Researcher: The target is a DUF6922 domain-containing protein from Chloroflexota, possibly a single domain of it: MNDENRLPKSAYRYFWEIDPAQLDVSAHPRYVIERLLEYGDFPELRWLFRRFPREQIVDTLKRSRQLSRRRAAFWALYFDVPSHSVRCLQKPFHQQRDAIWPY

The starting minibinder is: NEEEEERKELAKLAIEEIEEMMKSLNDEERKYAKELKEVIEEYIKKGSKEALAKALVKIPKKILEQ

Folding the sequences together gives this model.
């Protein structure tokens, strides 16, 4: 039984691009982690923390470009990571526009 | 300073997310979420990260890592 390679059914609603019942979780870990960090309620988040090492979840948080600022802020505090190490909390477009704009 | 103001902004955003999450929590989970929110609010006022770090380890484990 490969239950740990399949999403819990309560998470299916968050994976609209594919058939979530057929998703191989071990083959697409960043996609799964990223989507659940953004959209998961506590049952899906509990599954996420049981399924993946904390270090892998933190690495995904830092590298993701798909998280809302609000969710990324919560996770940065949760994991005690500096905001400048989290791509979704960096302000490159505002700072780039301001730097370009003033000249 | 700019780092302190950014940390306060991010903490405010985290409080907003916790409030949204509380809508789907049972009574026991909501109690822990309220406690976490209070610790974050104290961090914003006083800047002490020690209490925040302890709460962020202990409280979410009771919700997320059971």
């Amino acid at each position: 039984m490969n239950d740990e390679n399949r999403l819990p059914k309560s998470a299916y609603r968050y994976f609209w691009e594919i058939d979530p019942a057929q998703l191989d979780v071990s083959a697409h870990p960043r996609y799964v982690i990223e989507r659940l960090l953004e959209y998961g309620d506590f049952p899906e988040l509990r599954w996420l923390f049981r399924r993946f090492p904390r270090e892998q979840i933190v690495d995904t948080l830092k590298r993701s470009r798909q998280l809302s600022r609000r969710r990324a802020a919560f996770w940065a505090l949760y994991f005690d990571v500096p905001s400048h190490s989290v791509r979704c909390l960096q302000k490159p477009f505002h700072q780039q526009r301001d730097a370009i704009w003033p000249y | 300073n700019e780092e302190e103001e950014e940390r306060k902004e991010l903490a405010k955003l985290a409080i907003e997310e916790i409030e949204e999450m509380m809508k789907s929590l049972n009574d026991e989970e909501r109690k822990y979420a309220k406690e976490l929110k209070e610790v974050i609010e104290e961090y914003i006022k006083k800047g002490s990260k020690e209490a925040l770090a302890k709460a962020l380890v202990k409280i979410p484990k009771k919700i997320l890592e059971q």

Modeller: All structures and binding outcomes here are computational predictions, and none has been measured.

Researcher: The first round makes the change E17K. Is that a better binder than the starting design, our initial reference?

Modeller: No, it is predicted to be poorer. Glu17, in the binder's first helix, lies against the target's Phe74 and forms salt bridges with its Arg70 and Arg71. Lysine cannot be placed reliably, but a positive charge beside those arginines probably turns attraction into repulsion.

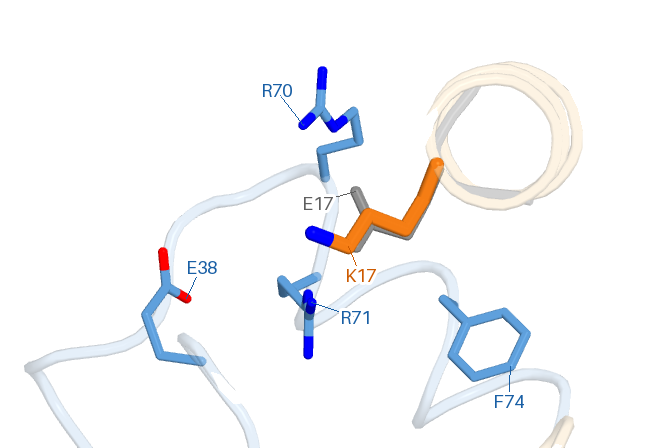
E17K laid onto the earlier design's pose, with the old side chain gray, the new one orange, and target residues Glu38, Arg70, Arg71 and Phe74 blue. Only one of the repeated predictions is pictured each time, with dashes for its possible hydrogen bonds; the description keeps to bonds found in a majority of the models.

Researcher: Does L10A at least match the reference?

Modeller: No, its predicted binding falls short. The binder's Leu10 rests against Ala73 and Leu89 of the target. The variant's pose is uncertain, though alanine may be too short to fill that space.

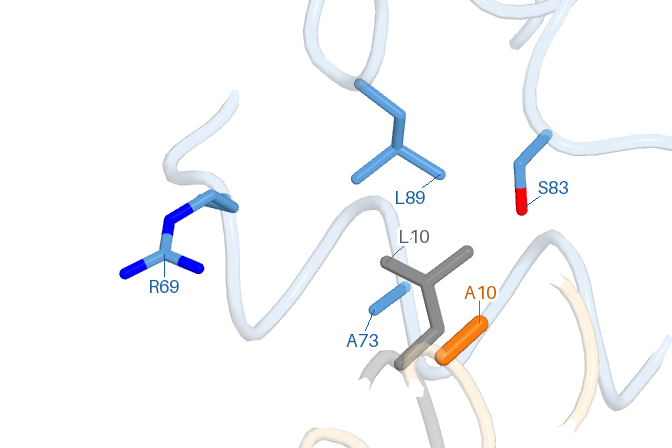
L10A with target residues Ala73, Ser83 and Leu89.

Researcher: If the reference acquires I63A, which way does binding move?

Modeller: Downward, the prediction suggests. Ile63, in the binder's third helix, touches the target's Phe42 and makes a backbone hydrogen bond to its Arg46. No dependable arrangement emerges for the variant. Alanine keeps the backbone, so lost hydrophobic bulk is the likelier cause.

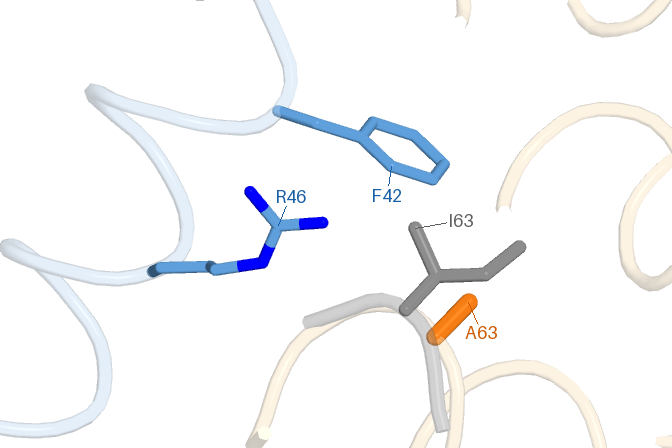
I63A with target residues Phe42 and Arg46.

Researcher: Is binding lower or higher after A14F?

Modeller: Lower, as modelled. The binder's small Ala14 sits directly against the target's Phe74. A ring might crowd that spot and hold the helix away, though the variant's placement is too doubtful to show it.

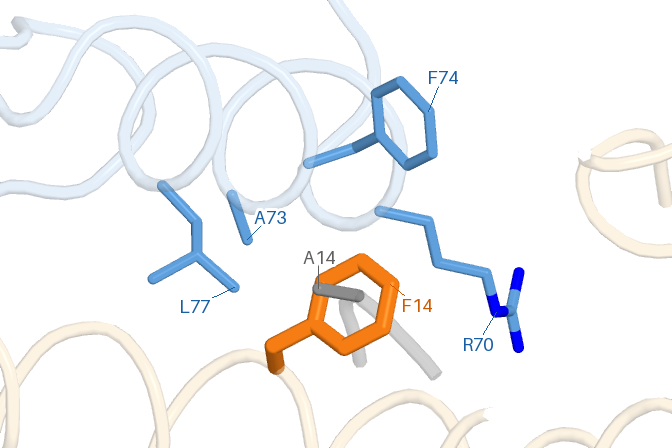
A14F with target residues Ala73, Phe74 and Leu77.

Researcher: Is L13Q predicted to bind more strongly?

Modeller: No, it appears to bind more weakly. The binder's Leu13 covers the target's Arg69 and Ala73. Glutamine's contacts are unresolved, but its polar amide probably suits Ala73 and the arginine's hydrocarbon stem less well.

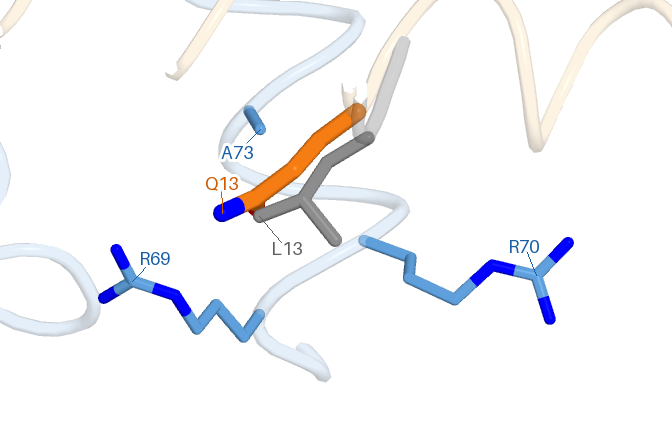
L13Q with target residues Arg69, Arg70 and Ala73.

Researcher: How does S24T change engagement with the target?

Modeller: It leaves predicted engagement about the same. Ser24, late in the binder's first helix, only grazes the target's Asp41 and Phe42, and threonine just brushes Asp41. An extra methyl seems to matter little at this edge, and serine stays.

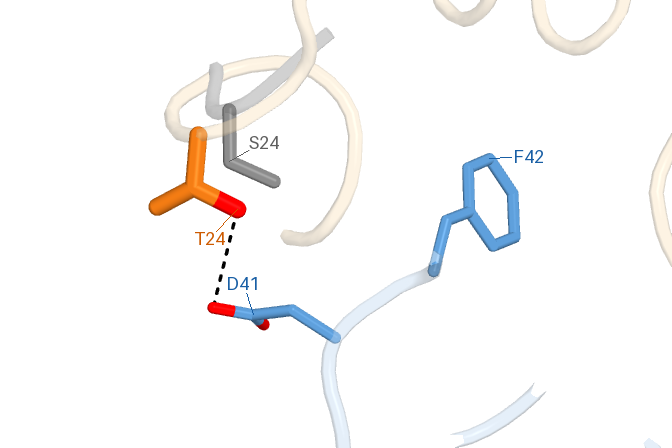
S24T with target residues Asp41 and Phe42.

Researcher: Does L64F make a better binder?

Modeller: No, the two are predicted to be on par. Leu64, in the binder's third helix, nestles among the target's Phe42, Leu45, Phe49 and Tyr78. Phenylalanine keeps those neighbours and reaches Phe74 and Trp75, while the binder's Glu29 now meets Phe42. The added contact brings no evident benefit, so the reference stands.

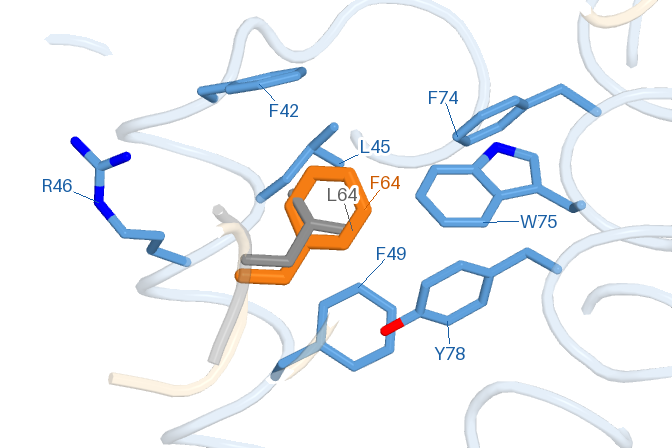
L64F with target residues Phe42, Leu45, Phe49, Phe74, Trp75 and Tyr78.

Researcher: Do M21Y and L56F together reach the reference's level?

Modeller: No, the pair falls short in the prediction. The binder's Met21 lies against the target's Phe42 and Phe74, and its Leu56 against Leu77 and Tyr78. Rigid rings may fit less easily than these flexible side chains, but the variant has no trustworthy pose, and either change could be responsible.

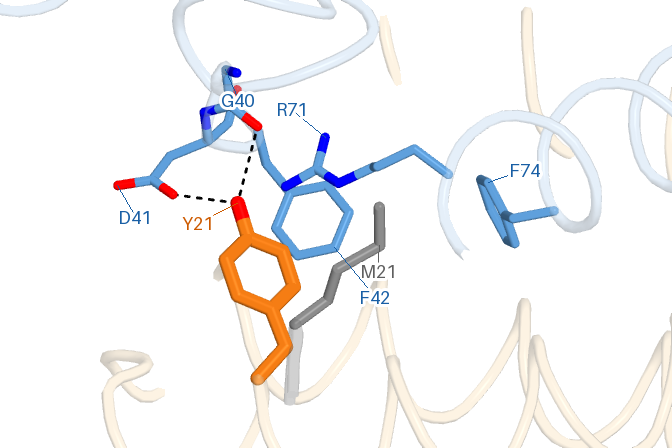
M21Y with target residues Phe42, Arg71 and Phe74.

Researcher: Which direction does E29D move binding?

Modeller: Sharply upward, by prediction. Glu29, in the binder's second helix, forms a salt bridge with the target's Arg46. Aspartate keeps it and also settles against Phe42, so the shorter acid may allow a closer fit. Elsewhere, the binder's Glu65 gains contact with the target's Tyr78, its Lys49 loses a salt bridge to Asp80, and its Leu64 leaves Leu45. These shifts only partly explain so large a gain. This variant becomes the reference.

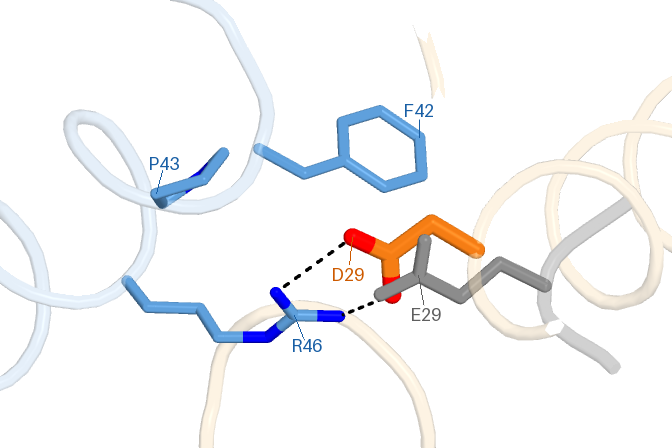
E29D with target residues Phe42, Pro43 and Arg46.

Researcher: Does E2D lower or raise binding?

Modeller: Neither; the prediction is essentially the same. At the start of the binder's first helix, neither acid keeps a lasting hold on the target. The binder's Glu6 gains a hydrogen bond to the target's Ser83 and its Leu64 regains Leu45, to no apparent effect. The change is not kept.

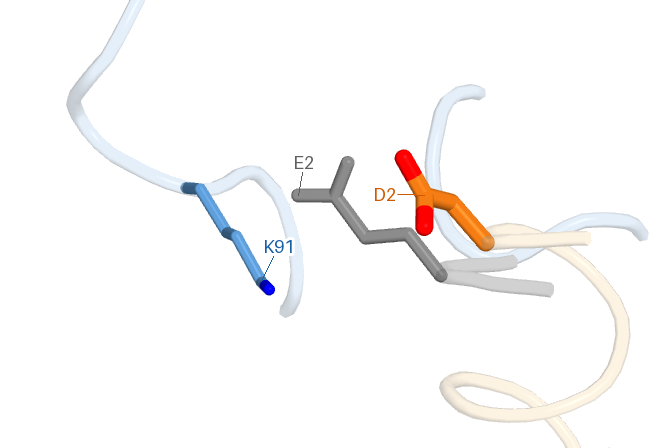
E2D with target residue Lys91.

Researcher: Is L13D expected to bind more strongly?

Modeller: No, it is expected to bind far more weakly. Aspartate at binder position 13 forms a salt bridge with the target's Arg69 and touches Arg70, but gives up leucine's contact with Ala73. The binder's Leu10 also picks up the target's Leu77. Since glutamine fares poorly too, nonpolar cover here seems worth more than a charge pair.

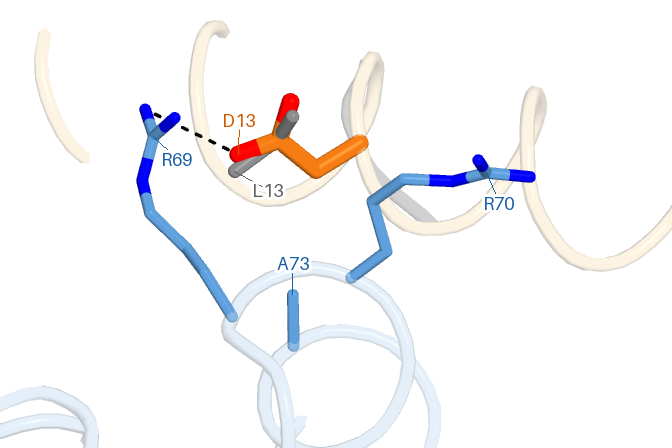
L13D with target residues Arg69, Arg70 and Ala73.

Researcher: How do E9Q and E17W together affect engagement?

Modeller: They greatly weaken it in the model. The binder's Glu9 only skims the target's Arg69, and glutamine makes no lasting contact. Trp17 still lies against the target's Arg71 and Phe74, but the salt bridges to Arg70 and Arg71 vanish. The binder's Leu13 also loses Arg69, and its Glu65 loses Tyr78. The missing salt bridges are a plausible cause, consistent with E17K, though this round cannot separate the changes.

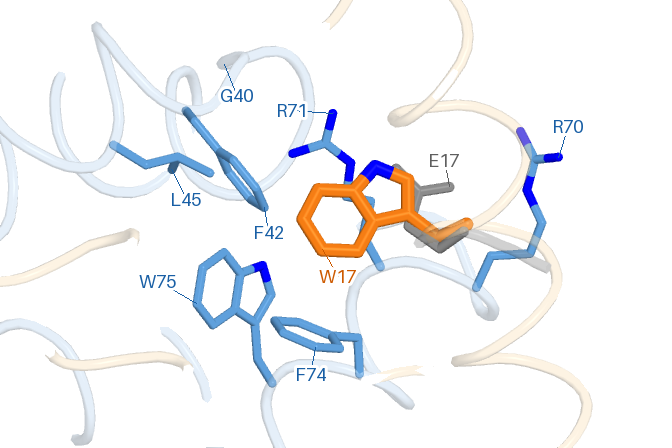
E17W with target residues Arg70, Arg71, Phe74 and Trp75.

Researcher: Is the version with L10T and L64E a better binder?

Modeller: Yes, it is predicted to be far better. The binder's Thr10 keeps the target's Ala73 and trades Leu89 for a hydrogen bond to Ser83, which alanine's side chain could not offer. Its Glu64 gives up Phe42 and Trp75 but stays against Phe49 and Tyr78, adding a salt bridge to Arg54 and a hydrogen bond to Tyr78. Both sites appear to reward polar groups with partners in reach, though neither change earns the credit alone.

Elsewhere, the binder's Met21 shifts from the target's Phe42 to Arg71, its Leu56 gains Asp80, its Leu13 loses Arg69, and its Glu65 loses Phe49. Both changes join E29D in the reference.

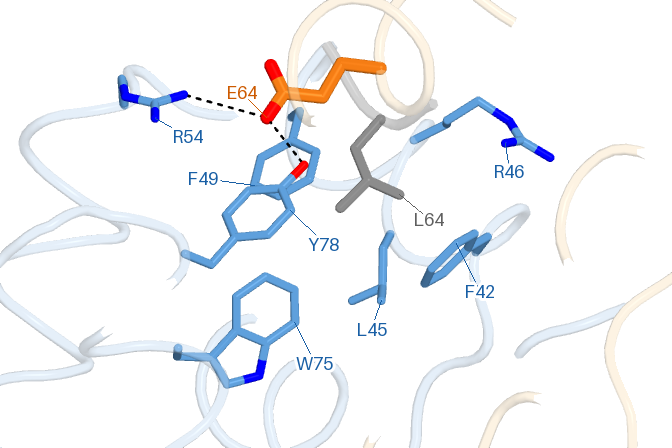
L64E with target residues Phe42, Phe49, Arg54, Trp75 and Tyr78.

Researcher: Does E64L with Q66E hold level with that reference?

Modeller: No, predicted binding falls far short. The binder's Leu64 regains the target's Phe42, Leu45 and Trp75, but cannot make the polar links to Arg54 and Tyr78. At the binder's tail, Gln66 rests against the target's Arg46, whereas glutamate finds no stable partner. The binder's Thr10 also cedes its Ser83 hydrogen bond to Glu6, its Met21 returns to Phe42, and its Leu56 leaves Asp80. This is consistent with Glu64 mattering, but Q66E may share the blame.

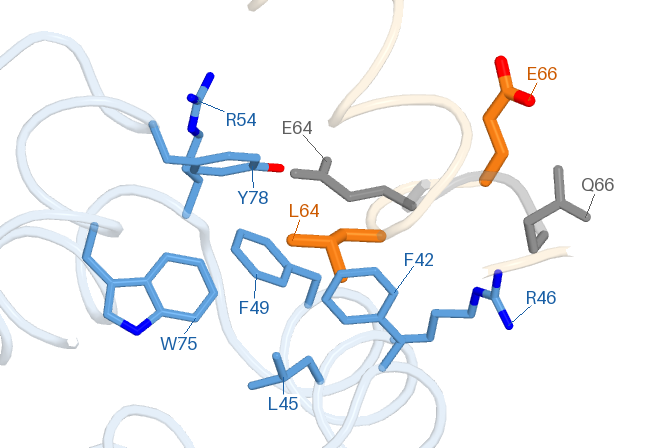
E64L and Q66E with target residues Arg46, Phe49, Arg54 and Tyr78.

Researcher: Where does binding go with R7E and I18V?

Modeller: Steeply downward, in the prediction. Arg7, in the binder's first helix, forms a salt bridge with the target's Asp80. Glutamate instead hydrogen-bonds to the target's Ser83, including its backbone. The binder's Val18 still touches Phe74, with less bulk than isoleucine. Its Leu56 loses Asp80, and its Glu64 no longer lies against Tyr78. Both the reversed charge and the smaller side chain could contribute.

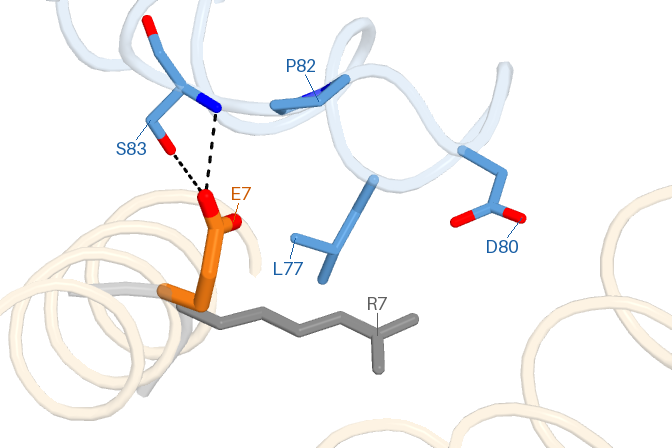
R7E with target residues Leu77, Asp80, Pro82 and Ser83.

Researcher: Is binding lower or higher with R7E and Y43F?

Modeller: Lower, as computed, though by less than with the previous pair. The binder's Glu7 again swaps the target's Asp80 for Ser83, and its Leu56 again loses Asp80, while its Ala14 gains Ala73. Position 43, in the binder's second helix, has no consistent target contact with either ring. That casts suspicion on R7E and hints that I18V adds its own cost, but no variant isolates either.

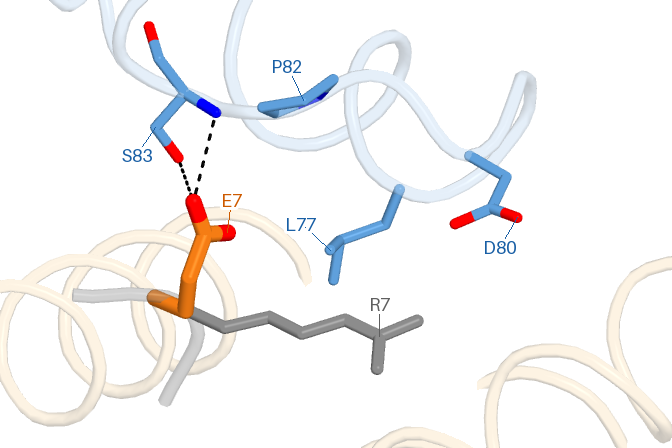
R7E with target residues Asp80, Pro82 and Ser83.

Researcher: Which design comes out best overall?

Modeller: The one carrying L10T, E29D and L64E, which has a confidently modelled interface and is predicted to bind far better than the start: NEEEEERKETAKLAIEEIEEMMKSLNDEDRKYAKELKEVIEEYIKKGSKEALAKALVKIPKKIEEQ

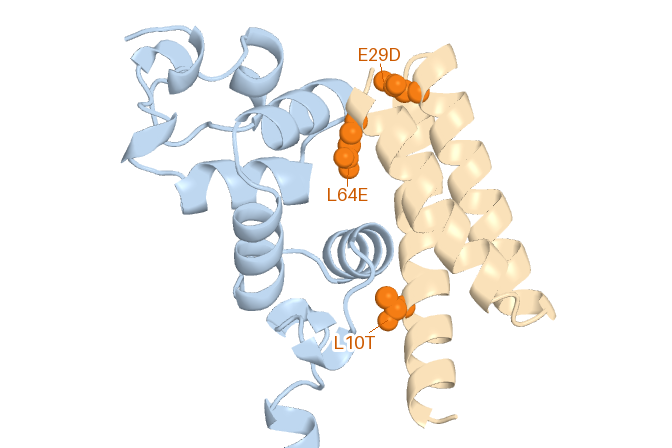
The whole final complex, with the target pale blue, the binder pale orange, and side chains that differ from the start as orange spheres.

Researcher: What does this target want from a binder?

Modeller: The predictions favor a close nonpolar fit bordered by matched charges. On the binder, that means Leu13 over the target's Ala73, small Ala14 against Phe74 and Leu77, and Ile63 against Phe42. Ile18 and Met21 beside Phe74, and Leu56 beside Leu77, look worth keeping, though they are only changed in pairs.

They also favor binder acids facing target arginines: Glu17 for Arg70 and Arg71, and the short Asp29 for Arg46. Paired changes support Glu64 for Arg54 and Tyr78, Thr10 for Ser83, and Arg7 for Asp80.

They argue against reversing the binder's charge at 17 and probably at 7, placing polar residues at 13, putting a bulky ring at 14, or trimming 10 or 63 to alanine. Conservative swaps at 2 and 24 make little predicted difference, and neither does a larger hydrophobic side chain at 64.